# A nanobody against the transcription antiterminator LicT

The starting design is a 117-residue nanobody seated on a mostly helical face of the transcription antiterminator LicT from Dorea. The target chain may be just one domain of that protein.

Target sequence: MHIVSAELGNGSNVDVNKITKLINAVLQIVRIHFKIEFNEKSISYERFLTHLKFFATRVFDNTIYQDSMQEIYKVLIEENEYAYSGVRKIVEYIEKQYSYKLTIDERLYLLIHIKRILDEQSE

Starting nanobody: EVQLVESGGGLVQPGGSLRLSCAASGGDFDMDNVGWFRQAPGKEREFVAAIFLVLGSTAYADSVKGRFTISADNSKNTAYLQMNSLKPEDTAVYYCAKLGDGLRYDWGQGTLVTVSS

In silico complex, binder last:
């Protein structure tokens, strides 16, 4: 199992440990739920990890970004139910563990990254 | 640092067509997640169309469905909105937007579309 260090360059050392713990928990949820191993050399993994660093920062700073995709939300989820099942597990974990409610845009961006990774597995 | 520039707006008669472009520059950028919005004078900005290439999905506002088509070309870092069967109520400033890393939207400056006889 890889432990990923979150090095943002502008946070405190205390923030790095909390960010790293959150990121590793999310990566573990994805691995176990979909029964996959990440290709840690792929561009898709790198982009997912970068997103998770920003996501973790928002969870701990409680920074809220504006939702813009509400009207298309149901269509995107219905068309991507398998990938969204993993997003749902992440949402449940983060809400329970950190009392942080993901916005619709946050759920959609996780969906996009997970879908990209899953598509690479079927190649 | 990423800049979006819309182009292709102008004056057109009802029933006419225009093709808008949204070109990205100034960094590592892809057009996987792009939306078009519009704002008529005195009204709120409203959703027009979006494309999500990774999800294989497009979405359109009911008012433009069947008349407008969104597409994207990552080799040119450009998204497009083909607008057919234009009506006076389509008159607005059209904006493209990209959902960037960290959930920050990058917005263009807009291009004016006027549909009038």
């Amino acid at each position: 199992m890889h432990i990923v260090s979150a090095e943002l360059g502008n946070g405190s050392n205390v923030d790095v440990n909390k960010i790293t713990k959150l990121i590793n928990a999310v990566l573990q949820i994805v691995r176990i739920h979909f029964k996959i191993e990440f290709n840690e050399k792929s561009i898709s993994y790198e982009r997912f990890l970068t997103h998770l660093k920003f996501f973790a920062t928002r969870v701990f700073d409680n920074t809220i970004y504006q939702d813009s995709m509400q009207e298309i939300y149901k269509v995107l989820i219905e068309e991507n139910e398998y990938a969204y099942s993993g997003v749902r597990k992440i949402v449940e974990y983060i809400e329970k563990q950190y009392s942080y409610k993901l916005t619709i845009d946050e759920r959609l961006y996780l969906l996009i990254h997970i879908k990209r990774i899953l598509d690479e597995q079927s190649e | 640092e990423v800049q979006l520039v819309e182009s292709g707006g102008g004056l057109v008669q009802p029933g006419g067509s225009l093709r808008l472009s949204c070109a990205a520059s100034g960094g590592d950028f892809d057009m996987d997640n792009v939306g078009w919005f519009r704002q008529a004078p005195g009204k709120e900005r409203e959703f027009v169309a979006a494309i999500f290439l990774v999800l294989g999905s497009t979405a359109y506002a009911d008012s433009v469905k069947g008349r407008f088509t969104i597409s994207a070309d990552n080799s040119k870092n450009t998204a497009y909105l083909q607008m057919n069967s234009l009506k006076p109520e389509d008159t607005a400033v059209y904006y493209c937007a990209k959902l960037g890393d960290g959930l920050r939207y990058d917005w263009g400056q807009g291009t004016l579309v006027t549909v009038s006889s």

Residues are numbered sequentially along each chain, without an antibody numbering scheme. Every structure here is computed, and every gain, loss or tie is an estimate rather than a measurement.

The binder's CDR2 covers a hydrophobic patch formed by target Met69, Ile72, Leu76 and Ile112, with framework Phe47 also touching Ile72. CDR3 lies against target Arg58, Asp105 and Tyr109. In CDR1, Asp30 and Asp32 form salt bridges with target Arg47 and Arg116, respectively. Each mutant is compared with its parent, the best design up to that point.

## CDR2 and the tip of CDR3

The triple mutant V54S, D101E, G102D scores far above the starting design. Binder Ser54 hydrogen-bonds to target Arg116, where valine offered only packing. Binder Asp101 only grazed the target, but the longer Glu101 hydrogen-bonds to His51 and His113 and packs on Tyr109. Binder Asp102 rests on target Phe54, and the backbone hydrogen bond to target Arg58 now comes from position 101 instead of 102.

Better polar pairing plausibly explains the gain, though no single mutation can be credited. All three are carried forward.

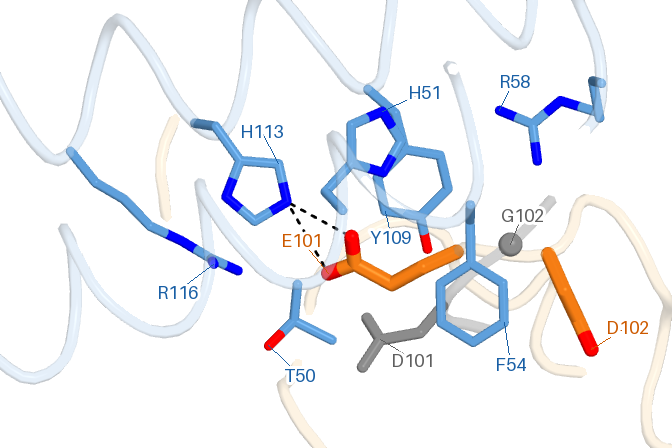
D101E and G102D beside target His51, Phe54, Arg58, Tyr109 and His113, with old side chains gray, new ones orange and target residues blue. Throughout, dashed lines are the polar contacts of just the one model drawn; only those that persist from model to model count as bonds in the text.

## CDR1 and the target's arginines

F29S is predicted to bind worse than the new parent. Binder Phe29 only brushes target Arg47, and serine makes no lasting contact. So small a change at the interface hardly explains the loss; the aromatic ring may instead help shape its own loop.

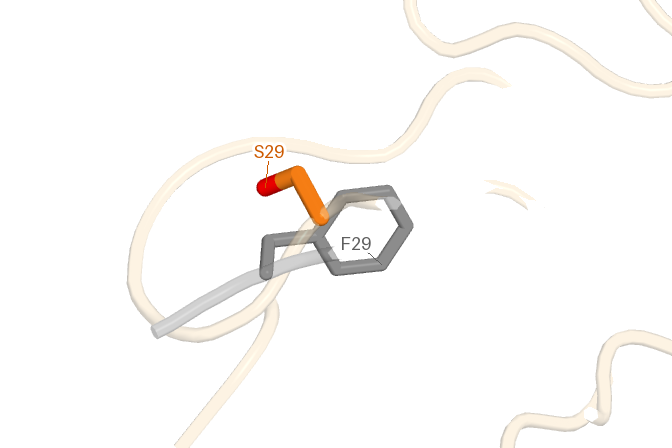
F29S, with no target residue near enough to be drawn.

D30N is expected to reduce affinity. In this parent, binder Asp30 forms a salt bridge with target Arg116. Asparagine is similar in size but uncharged, and it finds no steady partner. The lost charge pair is the likely cost, despite a new hydrogen bond from binder Asn33 to target Tyr109.

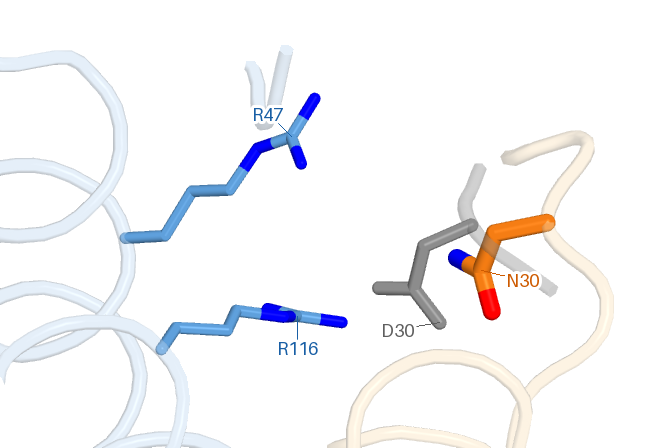
D30N with target Arg47 and Arg116.

Together, D30E, S57N and L99V are predicted to destabilize the complex. Binder Glu30 pairs with target Arg47 instead of Arg116. Binder Asn57 keeps serine's hydrogen bond to target Glu79, adds one to Asn80 and packs on Leu76. Binder Val99 touches target Tyr109 but lacks leucine's backbone hydrogen bond to it and its packing on Asp105. With gains and losses mixed, the cause is unclear.

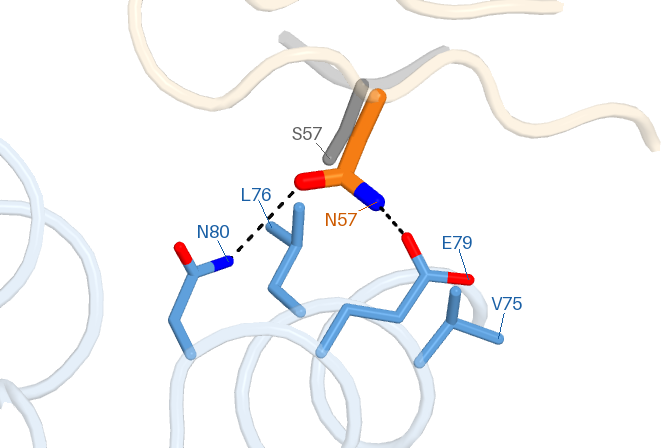
S57N among target Val75, Leu76, Glu79 and Asn80.

D30E alone scores far below the parent. Glutamate reaches both target Arg47 and Arg116, while binder Asp32 loses its packing on target Ile112. The contacts do not account for so large a drop, and they show that an extra salt bridge need not help. Since the triple mutant fared less badly, S57N, L99V or both may have offset some of the cost.

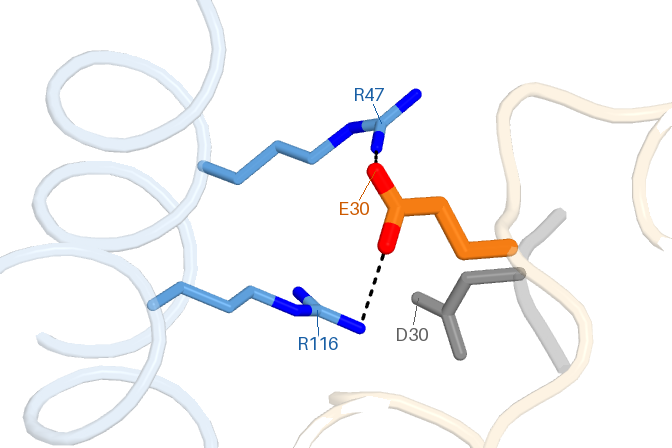
D30E with target Arg47 and Arg116.

## The hydrophobic patch and the CDR3 flanks

F52V is predicted to stabilize the complex. Binder Phe52 packed on target Leu76 and Leu108, whereas valine meets Ile72, Leu76 and Ile112. The binder's framework also gains contacts, Phe37 with target Ser68 and Phe47 with target Glu71, although a few others fall away. A smaller hydrophobic side chain may let this face settle closer to the target. The parent now includes Val52.

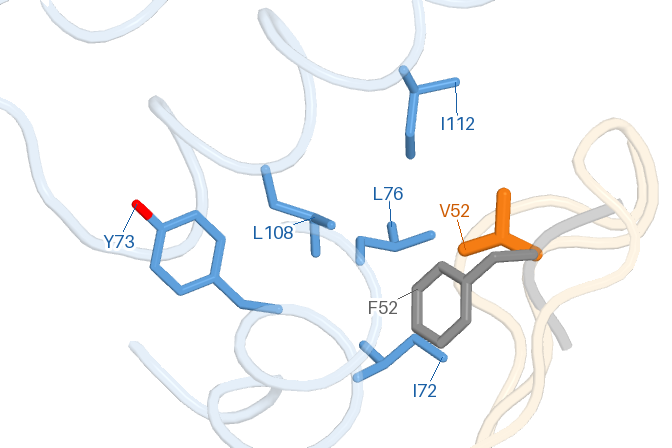
F52V among target Ile72, Tyr73, Leu76, Leu108 and Ile112.

For L99V, L103D and Y105D together, the predicted effect is strongly negative, and the mutant cannot be placed reliably on the target. In the parent, binder Leu99 covers target Met69, Asp105 and Tyr109, and binder Leu103 lies against Arg58, Tyr65, Asp105 and Glu106. Binder Tyr105 packs on target Ser68 and Met69 and hydrogen-bonds to the Ser68 backbone and Asp105.

The mutations shrink all three side chains and would bring two carboxylates near the target's Asp105 and Glu106. Lost packing and repulsion are reasonable suspects, but without a trustworthy pose neither can be confirmed.

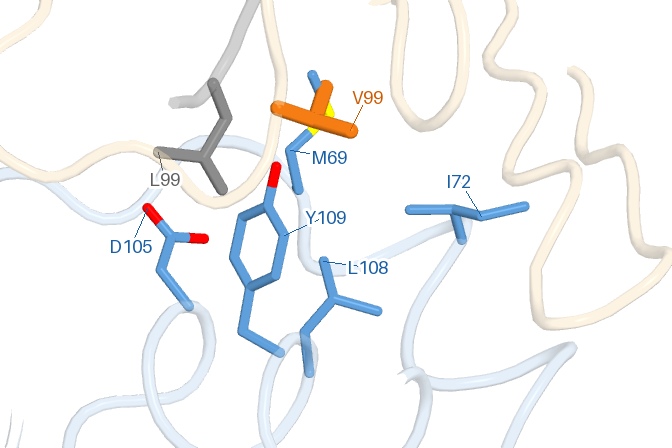
L99V, with the mutant laid onto the parent's pose, near target Met69, Ile72, Asp105, Leu108 and Tyr109.

N33V is expected to enhance affinity. Binder Asn33 sat against target Leu108 and Tyr109, and valine packs on Met69 and Tyr109. A nonpolar side chain may suit these neighbors somewhat better than an amide, which gives up water when buried. CDR3 contacts shift too, with binder Asp102 regaining target Phe54 and binder Leu103 trading target Tyr65 for His51. Val33 is kept in the parent.

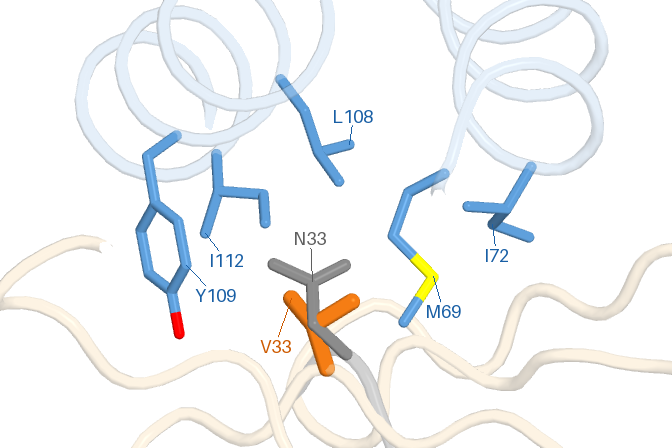
N33V among target Met69, Ile72, Leu108, Tyr109 and Ile112.

## Around the target's acidic residues

The mutant carrying S57D, L103M and Y105F scores below the parent. Binder Asp57 puts a negative charge beside target Glu79, where serine made a hydrogen bond. Binder Met103 keeps most of leucine's packing but loses the backbone hydrogen bond to target Arg58. Binder Phe105 still packs on target Ser68 and Met69, but tyrosine's hydrogen bonds to the Ser68 backbone and Asp105 are gone. Any of these changes could contribute.

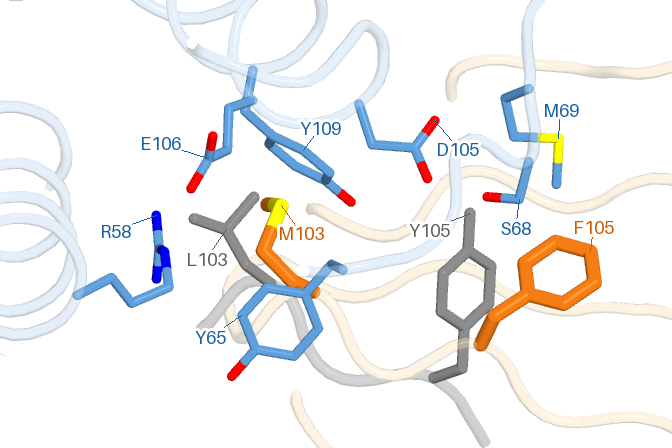
L103M and Y105F with target Arg58, Tyr65, Ser68, Met69, Asp105, Glu106 and Tyr109.

S57E leaves predicted affinity about unchanged, so the parent keeps serine. Glutamate packs on target Leu76 and Glu79, giving up the hydrogen bond and bringing like charges together. Its length and flexibility may soften the repulsion. The tie cautions against blaming the previous loss on charge at position 57 alone.

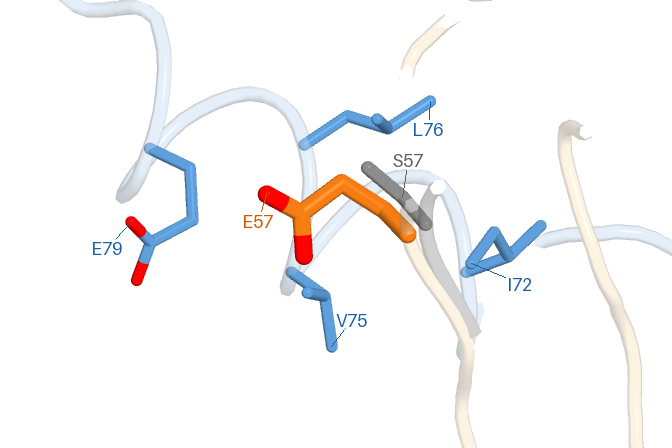
S57E beside target Ile72, Val75, Leu76 and Glu79.

## The surface facing Met69 and Ile72

A50F is predicted to bind much worse. Binder Ala50 already touches target Ile72, and phenylalanine adds Met69. However, binder Phe37 loses target Ser68, and binder Val52 and Ser57 both lose Leu76. Although CDR1 picks up contacts, the pattern suggests that the ring props the two surfaces apart.

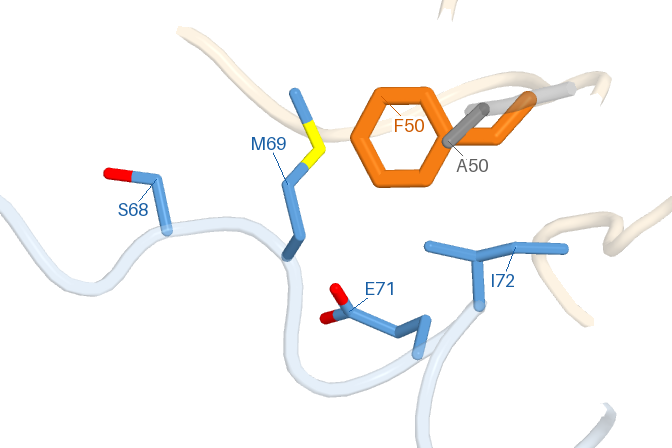
A50F facing target Ser68, Met69, Glu71 and Ile72.

G35E is also expected to reduce affinity sharply. Binder Gly35 barely reaches target Met69, while glutamate presses on it and carries a negative charge toward Glu71. Binder Phe37 and Ser57 again lose their packing on target Ser68 and Leu76. Crowding seems likely, perhaps worsened by repulsion.

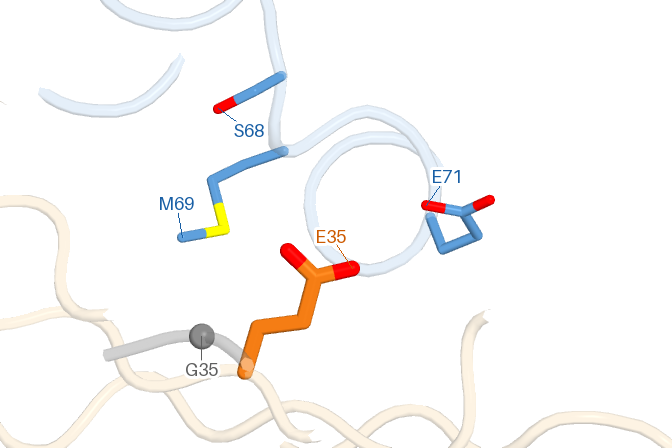
G35E facing target Ser68, Met69 and Glu71.

## CDR1 and CDR3 near Arg47, Phe54 and Tyr109

D30N, made this time in the parent with Val52 and Val33, scores about level with it. Binder Asp30 now pairs with target Arg47, and asparagine again has no stable contact. The same mutation was costly when the partner was Arg116, so the value of this charge appears to depend on the surrounding interface. Asp30 stays.

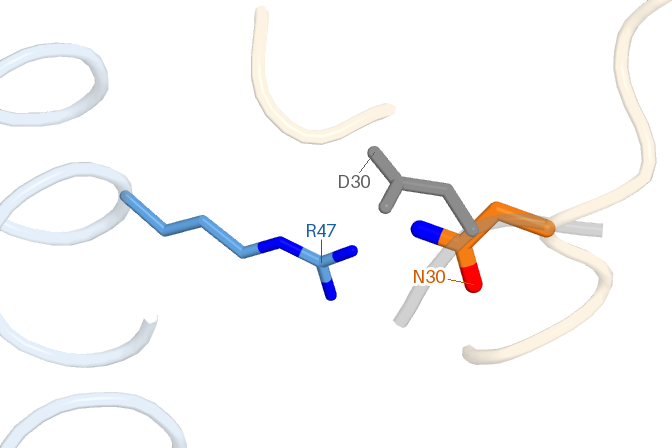
D30N with target Arg47.

The predicted effect of combining D30N, V33N and S57A is roughly neutral, and the parent stands. Binder Asn30 only skims target Arg47, binder Asn33 returns to Leu108 and Tyr109, and binder Ala57 keeps Leu76 without bonding to Glu79. Reversing N33V might have been expected to hurt. Either the other mutations compensate, or valine's advantage depends on context.

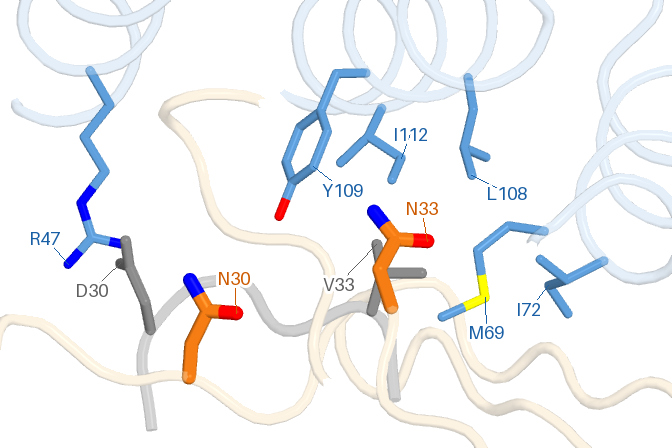
V33N and D30N with target Arg47, Met69, Ile72, Leu108, Tyr109 and Ile112.

D102N is predicted to bind about as well as the parent and is not adopted. Aspartate and asparagine both rest on target Phe54, which suggests that the charge matters little here.

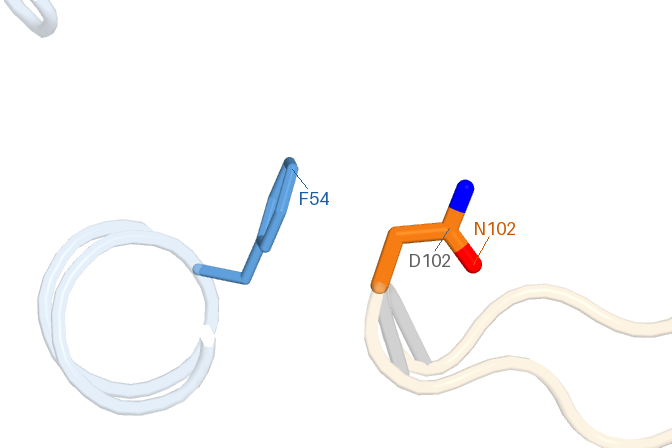
D102N against target Phe54.

The combination of D30Q, M31A and G35V is predicted to destabilize the complex severely. Binder Gln30 loses the salt bridge to target Arg47, and binder Ala31 just touches Tyr109, where methionine had no steady contact. Binder Val35 packs on target Met69, while binder Val33 and Leu99 lose that residue and binder Phe37 loses Ser68. The resemblance to G35E points to crowding at position 35, though the three mutations are not separated.

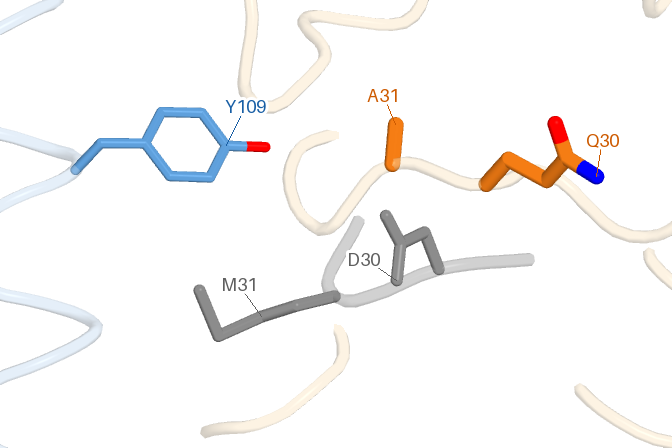
M31A and D30Q near target Tyr109, with the parent laid onto the mutant's pose.

## What this target wants from a binder

The best design overall carries N33V, F52V, V54S, D101E and G102D. It scores far above the start and has a confidently predicted interface.

Final nanobody: EVQLVESGGGLVQPGGSLRLSCAASGGDFDMDVVGWFRQAPGKEREFVAAIVLSLGSTAYADSVKGRFTISADNSKNTAYLQMNSLKPEDTAVYYCAKLGEDLRYDWGQGTLVTVSS

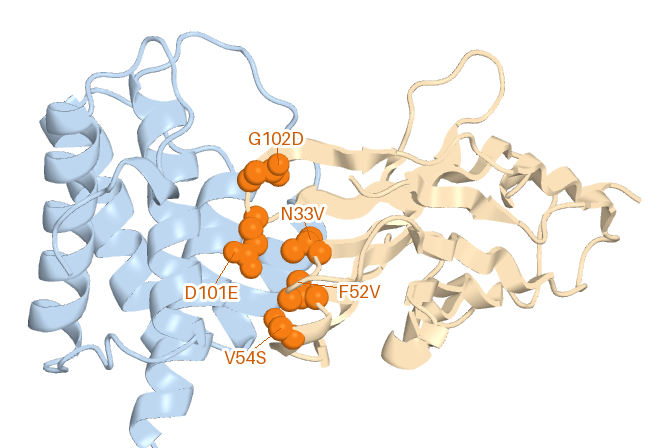
The whole final complex, with the target pale blue, the binder pale orange and side chains that differ from the start as orange spheres.

The predictions favor compact hydrophobic side chains over target Met69, Ile72, Leu76, Tyr109 and Ile112. Binder Val52 and, less firmly, Val33 suit this surface, alongside Leu55 and framework Phe37. Binder Gly35 and Ala50 are best left small, since added bulk there coincides with lost packing nearby and large predicted losses.

In CDR3, the favored design keeps Leu99, Leu103 and Tyr105 around target Asp105, combining broad packing with hydrogen bonds. Binder Glu101 reaches target His51 and His113 and, in the final model, forms a salt bridge with Arg47. It arrived with Ser54 and Asp102, so its own contribution remains unknown.

Binder positions 57 and 102 are more forgiving, accepting glutamate and asparagine respectively. Aspartate is the safest choice at position 30, although its charge is not always needed. The predictions argue against lengthening it to glutamate, replacing binder Phe29 with serine, or swapping the large CDR3 side chains for short and acidic ones beside the target's Asp105 and Glu106.